# Fitting a minibinder to a Roadblock/LAMTOR2 domain

How does a small protein grip a surface where greasy and charged side chains lie side by side? It has to cover the hydrocarbon without leaving buried polar groups unpaired. That is the problem posed by this site on a Roadblock/LAMTOR2 domain-containing protein from Gemmatimonas, formed mainly by helices near the two ends of the chain.

Target sequence: MATIRDLVNTLRRRDGVDAAVVLGRDGLLIDGTASDALDAEGLAAHVPPMALAAVEMGFAAQRGDFGLMVLEYSRGSVIVTSLSSDAFLLVLLQPEANLATLLYELRRHRAQLSALV

Starting binder, 92 residues: SSFFLLELFVGKMGMNPDATPEERKEFREAVIEFFKEELEDLKNIDFSPELKEYIKSDAIEDINYVLDKLPDLSEEERRELKNILEEVKAIQ

The two are predicted to dock like this:
Amino acid sequence: MATIRDLVNTLRRRDGVDAAVVLGRDGLLIDGTASDALDAEGLAAHVPPMALAAVEMGFAAQRGDFGLMVLEYSRGSVIVTSLSSDAFLLVLLQPEANLATLLYELRRHRAQLSALV
Amino acid sequence: SSFFLLELFVGKMGMNPDATPEERKEFREAVIEFFKEELEDLKNIDFSPELKEYIKSDAIEDINYVLDKLPDLSEEERRELKNILEEVKAIQ
């Protein structure tokens, strides 16, 4: 049976992934790692306000449930995806990381990811 | 493609001594359905050439991994997976 730690480790082995963090709806770290210069707990704490705004946008736009969002920055990207109503996954990517293939994998495996939490 | 989630889930089911025969059967069916859906996506969605090649390559590797590592596959299940594999290989 796959675990949240297995997911974090699998994502972190991918080229260009600087952080993989699973967090609860209160922003507390469930499990996750980040490269030495980063604070995994700090990254997790930023997610709830962003996820709330994204959920409210989906409601206002009549687009249904929040699935994922991508934030592009000058030095990389952040993916935040829902795993369940109570848990999110954050992935931090370097600029060279293959964003499209990771998004495909996360979307394709949504049911299995949801089952982890 | 050693980083991909399907191979994680298949590997963990193969190592789960507590799984019942019914749970193993349900998992095998879900894996086959997963690949059927991926094949349909390859046929029907206009992926970029780079992403399409990634998906094809990953599917081929994952089906072969399942054929090698997933326990208790029947002859019919193996045949179905091999048919999907050949169809994926034929996608342009």

All structures and binding outcomes here come from calculation, and none from experiment.

The binder's helix 1 reaches from target M1, A2 and D6 to target H109. Helix 2 meets target R108, and helix 3 lies along target T101, Y104 and E105. Every swap is in the binder, and each mutant is built from the running best and compared with it.

## Along the target's C-terminal helices

Q: Binder L5 rests on target H109 and L113, while binder Y54 lies against target T101 and hydrogen-bonds to E105. Does L5->Y + Y54->K make a better or a worse predicted binder?

A: Neither; it stays comparable, and the starting design is kept. Y5 retains target H109, K54 only grazes T101, and binder F4 gains target L7, T10's neighbour L11 as well. The new packing may offset the losses.

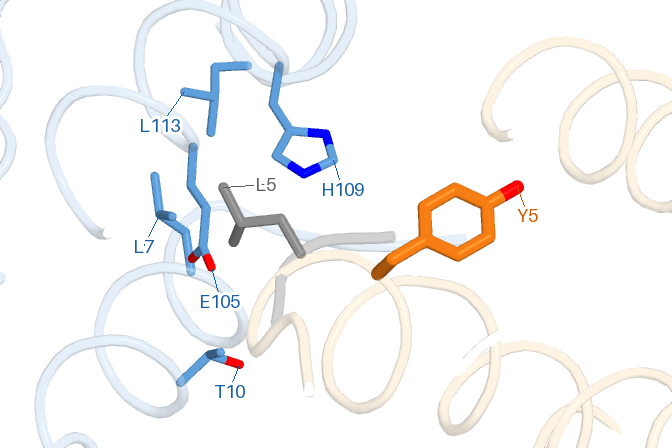
L5->Y near target H109 and L113, with the old side chain gray, the new one orange and target residues blue. Only one of the repeated predictions is pictured each time, with dashes for its possible hydrogen bonds; the text goes by what most predictions agree on, which may be fewer bonds.

Q: Binder F34 leans on target R108 and H109, with a backbone hydrogen bond to R108, and binder I55 packs against target Y104. How does F34->N + I55->D change predicted binding?

A: It erodes binding, and no reliable pose emerges. Two hydrophobic contact residues become polar at once, which probably costs packing, though their shares cannot be separated.

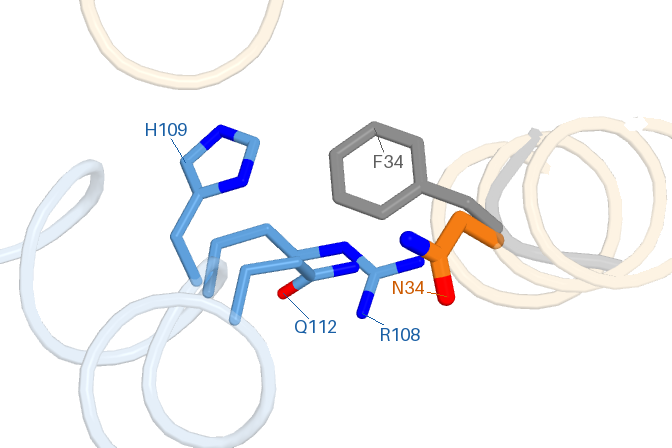
F34->N by target R108, H109 and Q112, with the mutant overlaid on the earlier design's pose.

Q: Binder A30 has no stable contact, and Y54 touches target T101 and E105. Is A30->M + Y54->N predicted to bind less well than the running best?

A: No, it is predicted to bind better, and both swaps are carried forward. N54 hydrogen-bonds to target T101, and M30 brushes Q112. Binder D41 takes over from E38 in hydrogen-bonding to target Y104, also packing against it and forming a salt bridge with R108. This polar network may explain the gain.

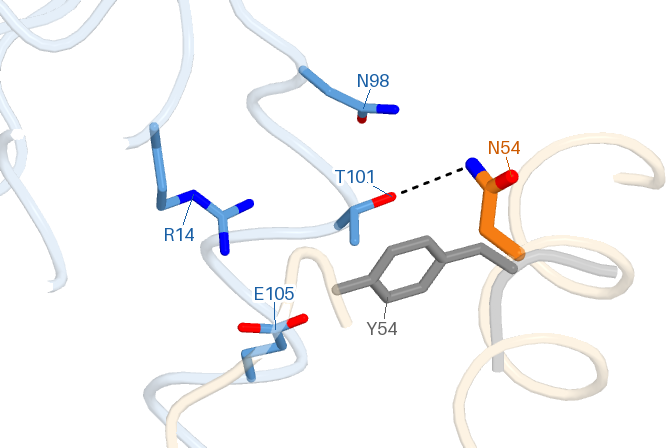
Y54->N near target N98, T101 and E105.

## The patch at target A100 and T101

Q: Binder L51, in helix 3, sits against target A100 and T101. Would you expect L51->I to give a better or a worse binder?

A: A far worse one, by prediction, with no dependable pose. Isoleucine is the same size as leucine but branches next to the backbone, so this spot seems sensitive to shape.

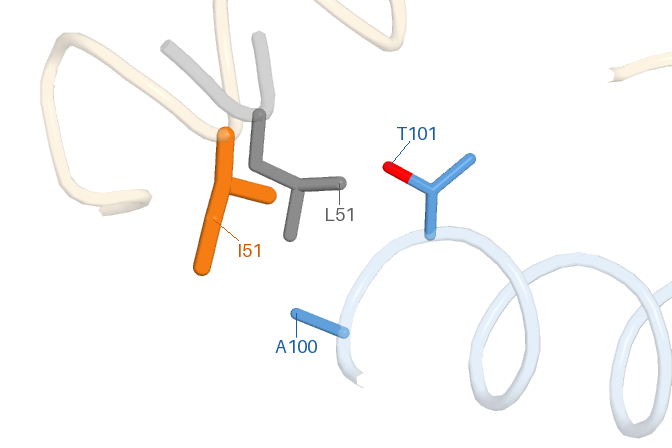
L51->I beside target A100 and T101.

Q: Binder S2 touches and hydrogen-bonds to target R14, and L51 covers target A100 and T101. What does S2->Q + L51->W do to modelled binding?

A: It erodes it severely, again leaving no trustworthy pose. Tryptophan may be too bulky for leucine's place, although the swap at position 2 could contribute.

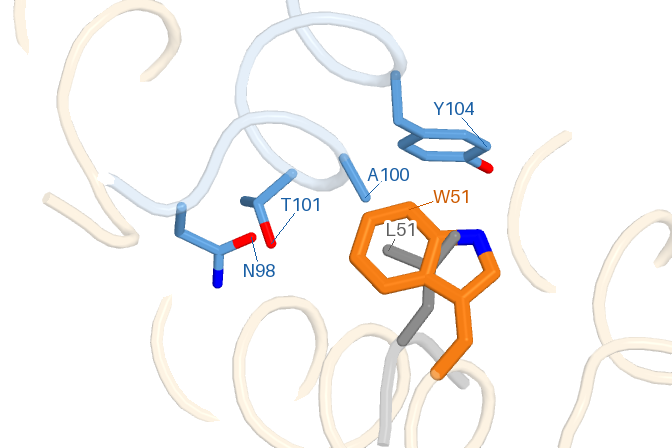
L51->W near target A100, T101 and Y104.

## Helices 1 and 2 of the binder

Q: Binder F34 packs against target R108 and H109, and binder E37 forms a salt bridge with R108. Is F34->D + E37->Q expected to bind less well?

A: No, about as well in the model, so the running best stands. D34 keeps the backbone hydrogen bond and adds a salt bridge to target R108. Binder E38 also pairs with that arginine, while Q37 and D41 do not. New charge pairs apparently compensate for the missing ring.

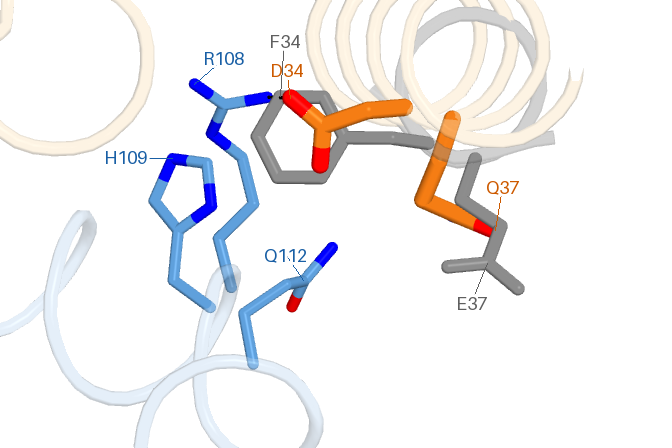
F34->D + E37->Q near target R108, H109 and Q112.

Q: Binder L5 rests on target H109. Is the predicted binder better or worse after L5->Q?

A: Worse. Q5 makes no lasting contact, and binder F9 loses target A2. A polar amide is probably a poor substitute for hydrocarbon against the histidine ring.

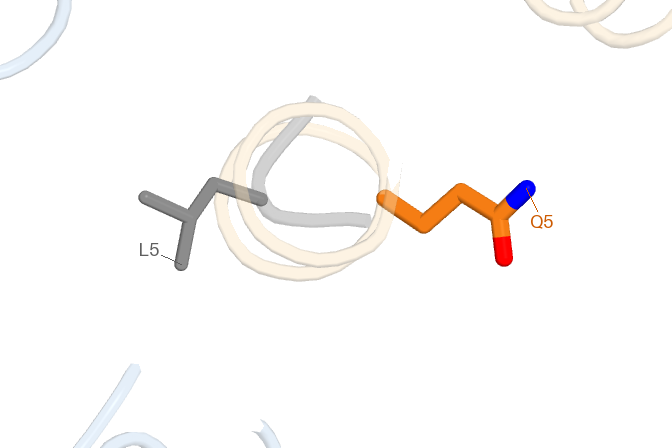
L5->Q, with the old binder overlaid on the new pose and no target residue close enough to draw.

Q: Binder L6 also lies on target H109, while binder E38 only skims target Y104 and R108. How does L6->I + E38->A affect computed binding?

A: It weakens it. Both positions keep their contacts and binder L8 gains target L7, but binder F34 stops packing against target R108. That loss may matter, though it cannot be assigned to either swap.

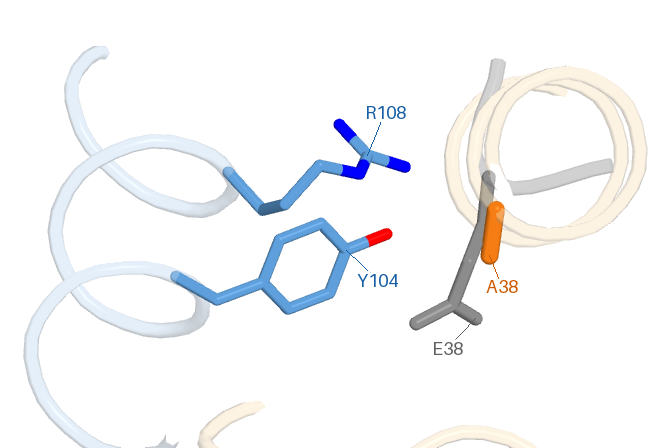
E38->A near target Y104 and R108.

Q: Binder E7, in helix 1, has no regular contact with the target. Does the E7->Q mutant bind less well in the model?

A: No, its predicted binding is better, and it becomes the running best. Q7 makes no steady contact either, so the contacts offer no explanation. Removing a negative charge might act indirectly.

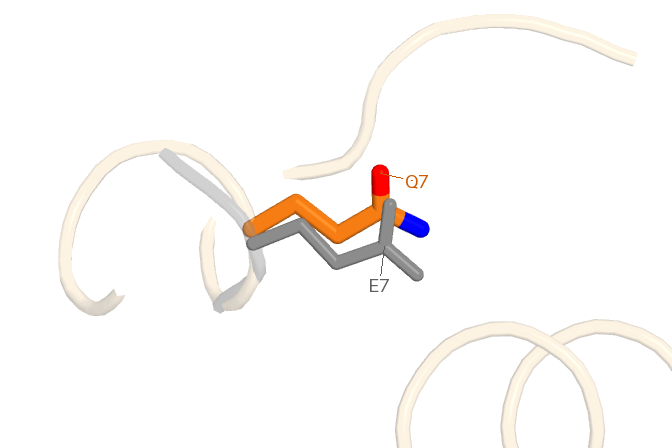
E7->Q, with no target residue near enough to show.

## Helices 3 and 1 of the binder

Q: Binder L51 covers target A100 and T101, and binder N54 hydrogen-bonds to T101. Can you judge whether L51->M + N54->Y makes a better or a worse predicted binder?

A: A worse binder. M51 keeps both contacts, and Y54 recovers its hydrogen bond to target E105. However, binder D41 and F47 lose target Y104, whose hydrogen bond returns to binder E38. This partly undoes the arrangement that came with N54, suggesting that asparagine suits it better, though M51 may share the cost.

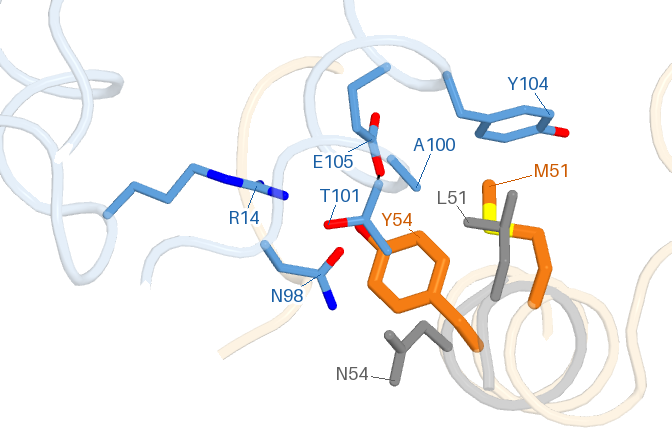
L51->M + N54->Y near target A100, T101, Y104 and E105.

Q: Binder L8 nestles against target A2 and D6. How does L8->I alter expected binding?

A: It erodes it. I8 adds target T10, and binder L5 gains target L7 and L113, but packing is lost between binder L6 and target H109, K12 and target D6, and M30 and target Q112. The branched side chain may shift how helix 1 sits.

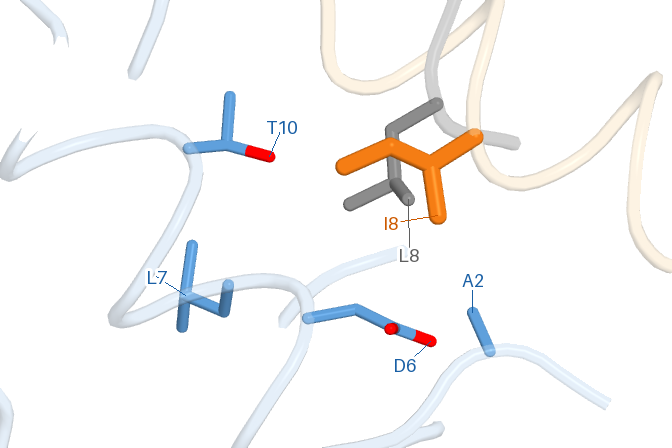
L8->I among target A2, D6, L7 and T10.

Q: Binder F3 grazes target R14, and binder I55 packs against target Y104. Is F3->S + I55->V predicted to bind less well?

A: No, better, and both swaps are kept. V55 still meets target Y104, S3 brushes E105, and binder F4 settles against target R14, while binder L8 and M30 each lose a contact. Shedding a little-used ring may free the N-terminal loop, but neither swap is tested alone.

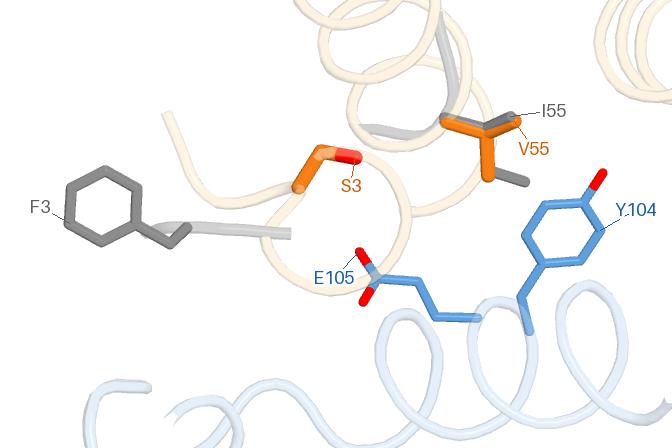
F3->S + I55->V with target Y104 and E105, the old binder overlaid on the new pose.

Q: Binder L5 now touches target E105 and H109, and binder N16 just reaches target M1. Does L5->M + N16->D yield a better or a worse modelled binder?

A: A worse one. M5 contacts target L7, H109 and L113, binder F4 gains packing, and D16 remains peripheral. Yet binder F9 loses target H109, and binder K12 loses its backbone hydrogen bond to target M1. The extra packing seems not to repay the disturbance.

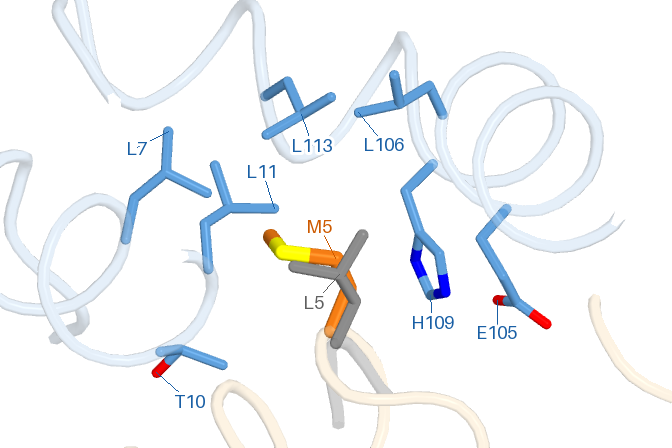
L5->M near target L7, E105, H109 and L113.

## In and around the contact face

Q: Binder E53, in helix 3, makes no consistent target contact. What is the predicted effect of E53->Q?

A: It leaves binding about as it is, and the swap is not kept. Q53 also stays clear of the target, so removing a negative charge is evidently no general recipe.

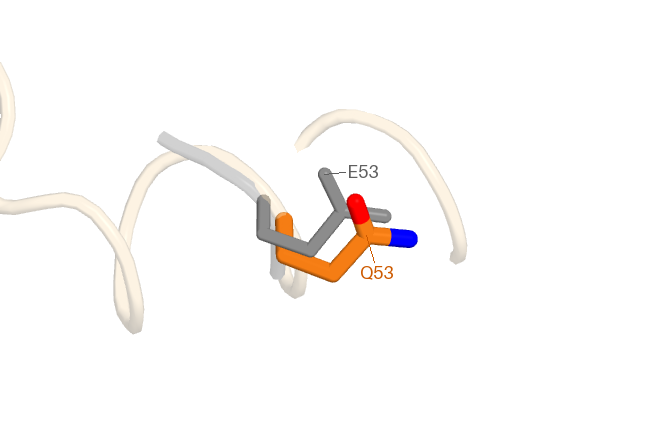
E53->Q, with no target residue within drawing range.

Q: Binder F27, in helix 2, likewise has no steady contact. Does F27->Y bind less well, by prediction?

A: Yes, far less well. Y27 stays off the target, but binder F34's packing and E37's salt bridge with target R108 both disappear, despite new contacts for binder L8 and F34 elsewhere. The added hydroxyl may disturb the binder's own packing and displace helix 2.

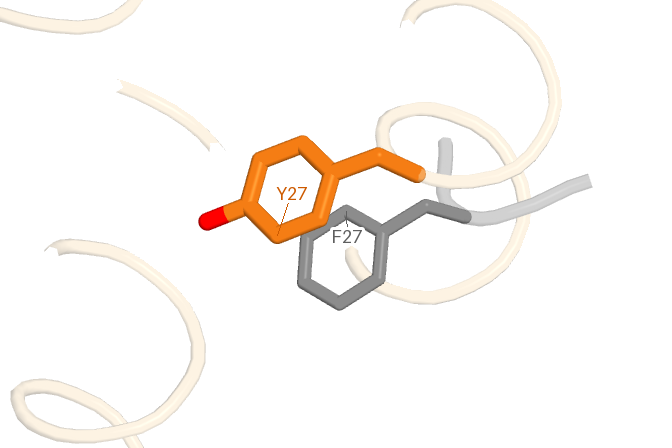
F27->Y, with no target residue close enough to appear.

Q: Binder E38 lightly touches target Y104 and R108. Would E38->W make the predicted binder better or worse?

A: Worse. W38 lies against target R108, but binder D41 no longer packs against target Y104. The large ring may crowd this corner, and it gives up an acid near the arginine, as alanine did.

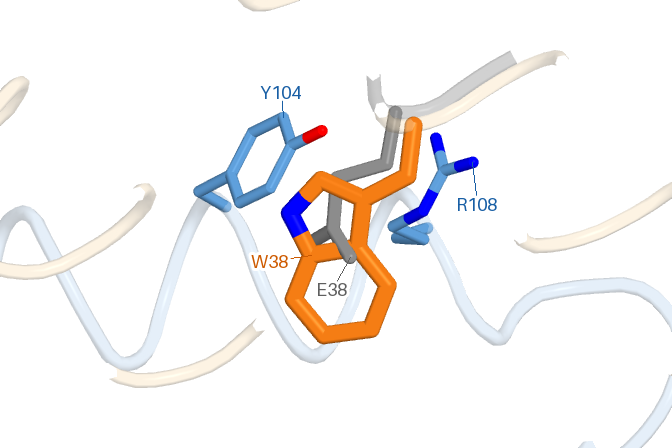
E38->W beside target Y104 and R108.

Q: Binder M30 brushes target Q112, and binder D58 grazes target T101. How does M30->E + D58->M change computed binding?

A: It boosts it, and this mutant becomes the running best. E30 has no stable contact, while M58 packs against target Y104 and E105. Binder S3 and L8 gain packing, though F4 loses some and K12 loses its backbone hydrogen bond. D58 sat near the like-charged target E105 in the starting design, so methionine plausibly trades repulsion for packing, but E30 may contribute too.

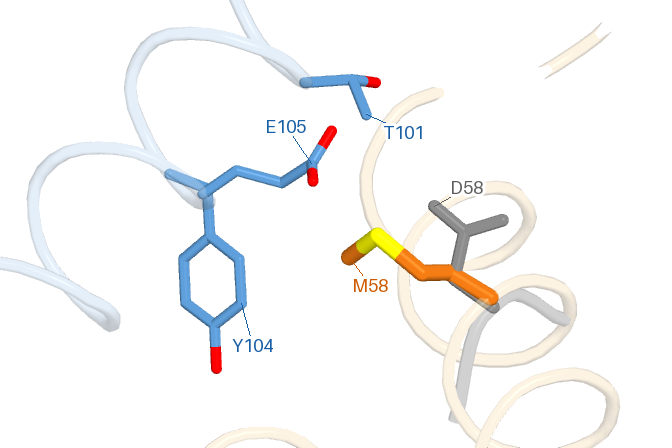
D58->M near target T101, Y104 and E105.

Q: Binder F4 skims target T10, R14 and E105, and binder L8 rests on target A2 and D6. Is F4->I + L8->I expected to bind less well?

A: Yes, predicted binding is far weaker. I4 only grazes target E105, and I8 trades A2 for T10. Binder L5 loses a backbone hydrogen bond to target E105, and binder M58 slips from target Y104 to T101. L8->I is unfavorable alone, and F4->I may compound it.

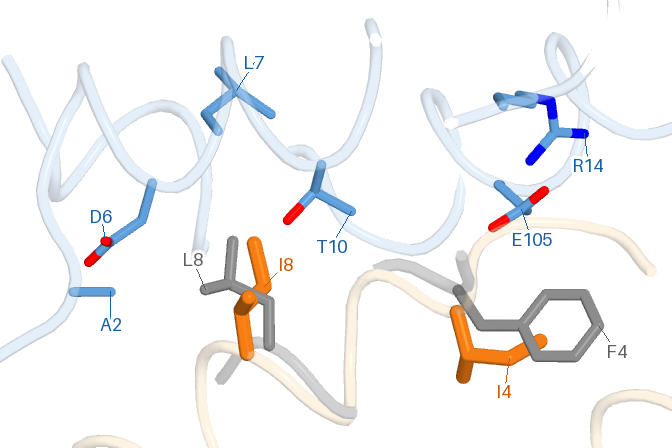
L8->I + F4->I near target A2, D6, T10, R14 and E105.

## What this target asks of a binder

The best design overall is the M30->E + D58->M mutant. Relative to the start it carries F3->S + E7->Q + A30->E + Y54->N + I55->V + D58->M, and it is predicted to bind far better, with a confidently modelled interface.

Final binder: SSSFLLQLFVGKMGMNPDATPEERKEFREEVIEFFKEELEDLKNIDFSPELKENVKSMAIEDINYVLDKLPDLSEEERRELKNILEEVKAIQ

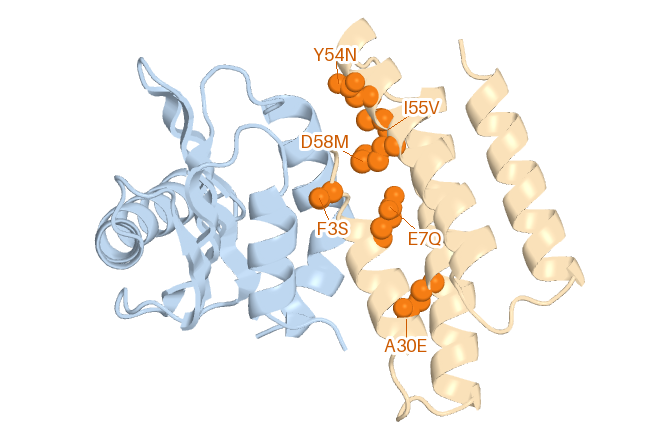
The final complex, with the target pale blue, the binder pale orange and side chains that differ from the start as orange spheres.

The predictions favor hydrophobic packing along helix 1, with binder L5, L6 and F9 on target H109 and binder L8 on target A2, beside a salt bridge from binder K12 to target D6. A small polar S3 suits the preceding loop, hydrogen-bonding to target R13 and R14.

Around target R108 they favor acids, here binder E37 and D41, with F34 alongside, though a rearranged set of acids performs comparably without that ring. Target Y104 takes a hydrogen bond from binder D41 and nonpolar cover from F47, V55 and M58. At target A100 and T101, the favored pairing is leucine at binder position 51 and a small hydrogen-bonding side chain at 54.

The predictions disfavor isoleucine at binder positions 8 and 51, glutamine at 5, tryptophan at 38 and tyrosine at 27. Evidence from paired swaps also cautions against bulk at 51 and an acid at 55 or 58. Shape appears to count as much as greasiness, even at positions away from the target.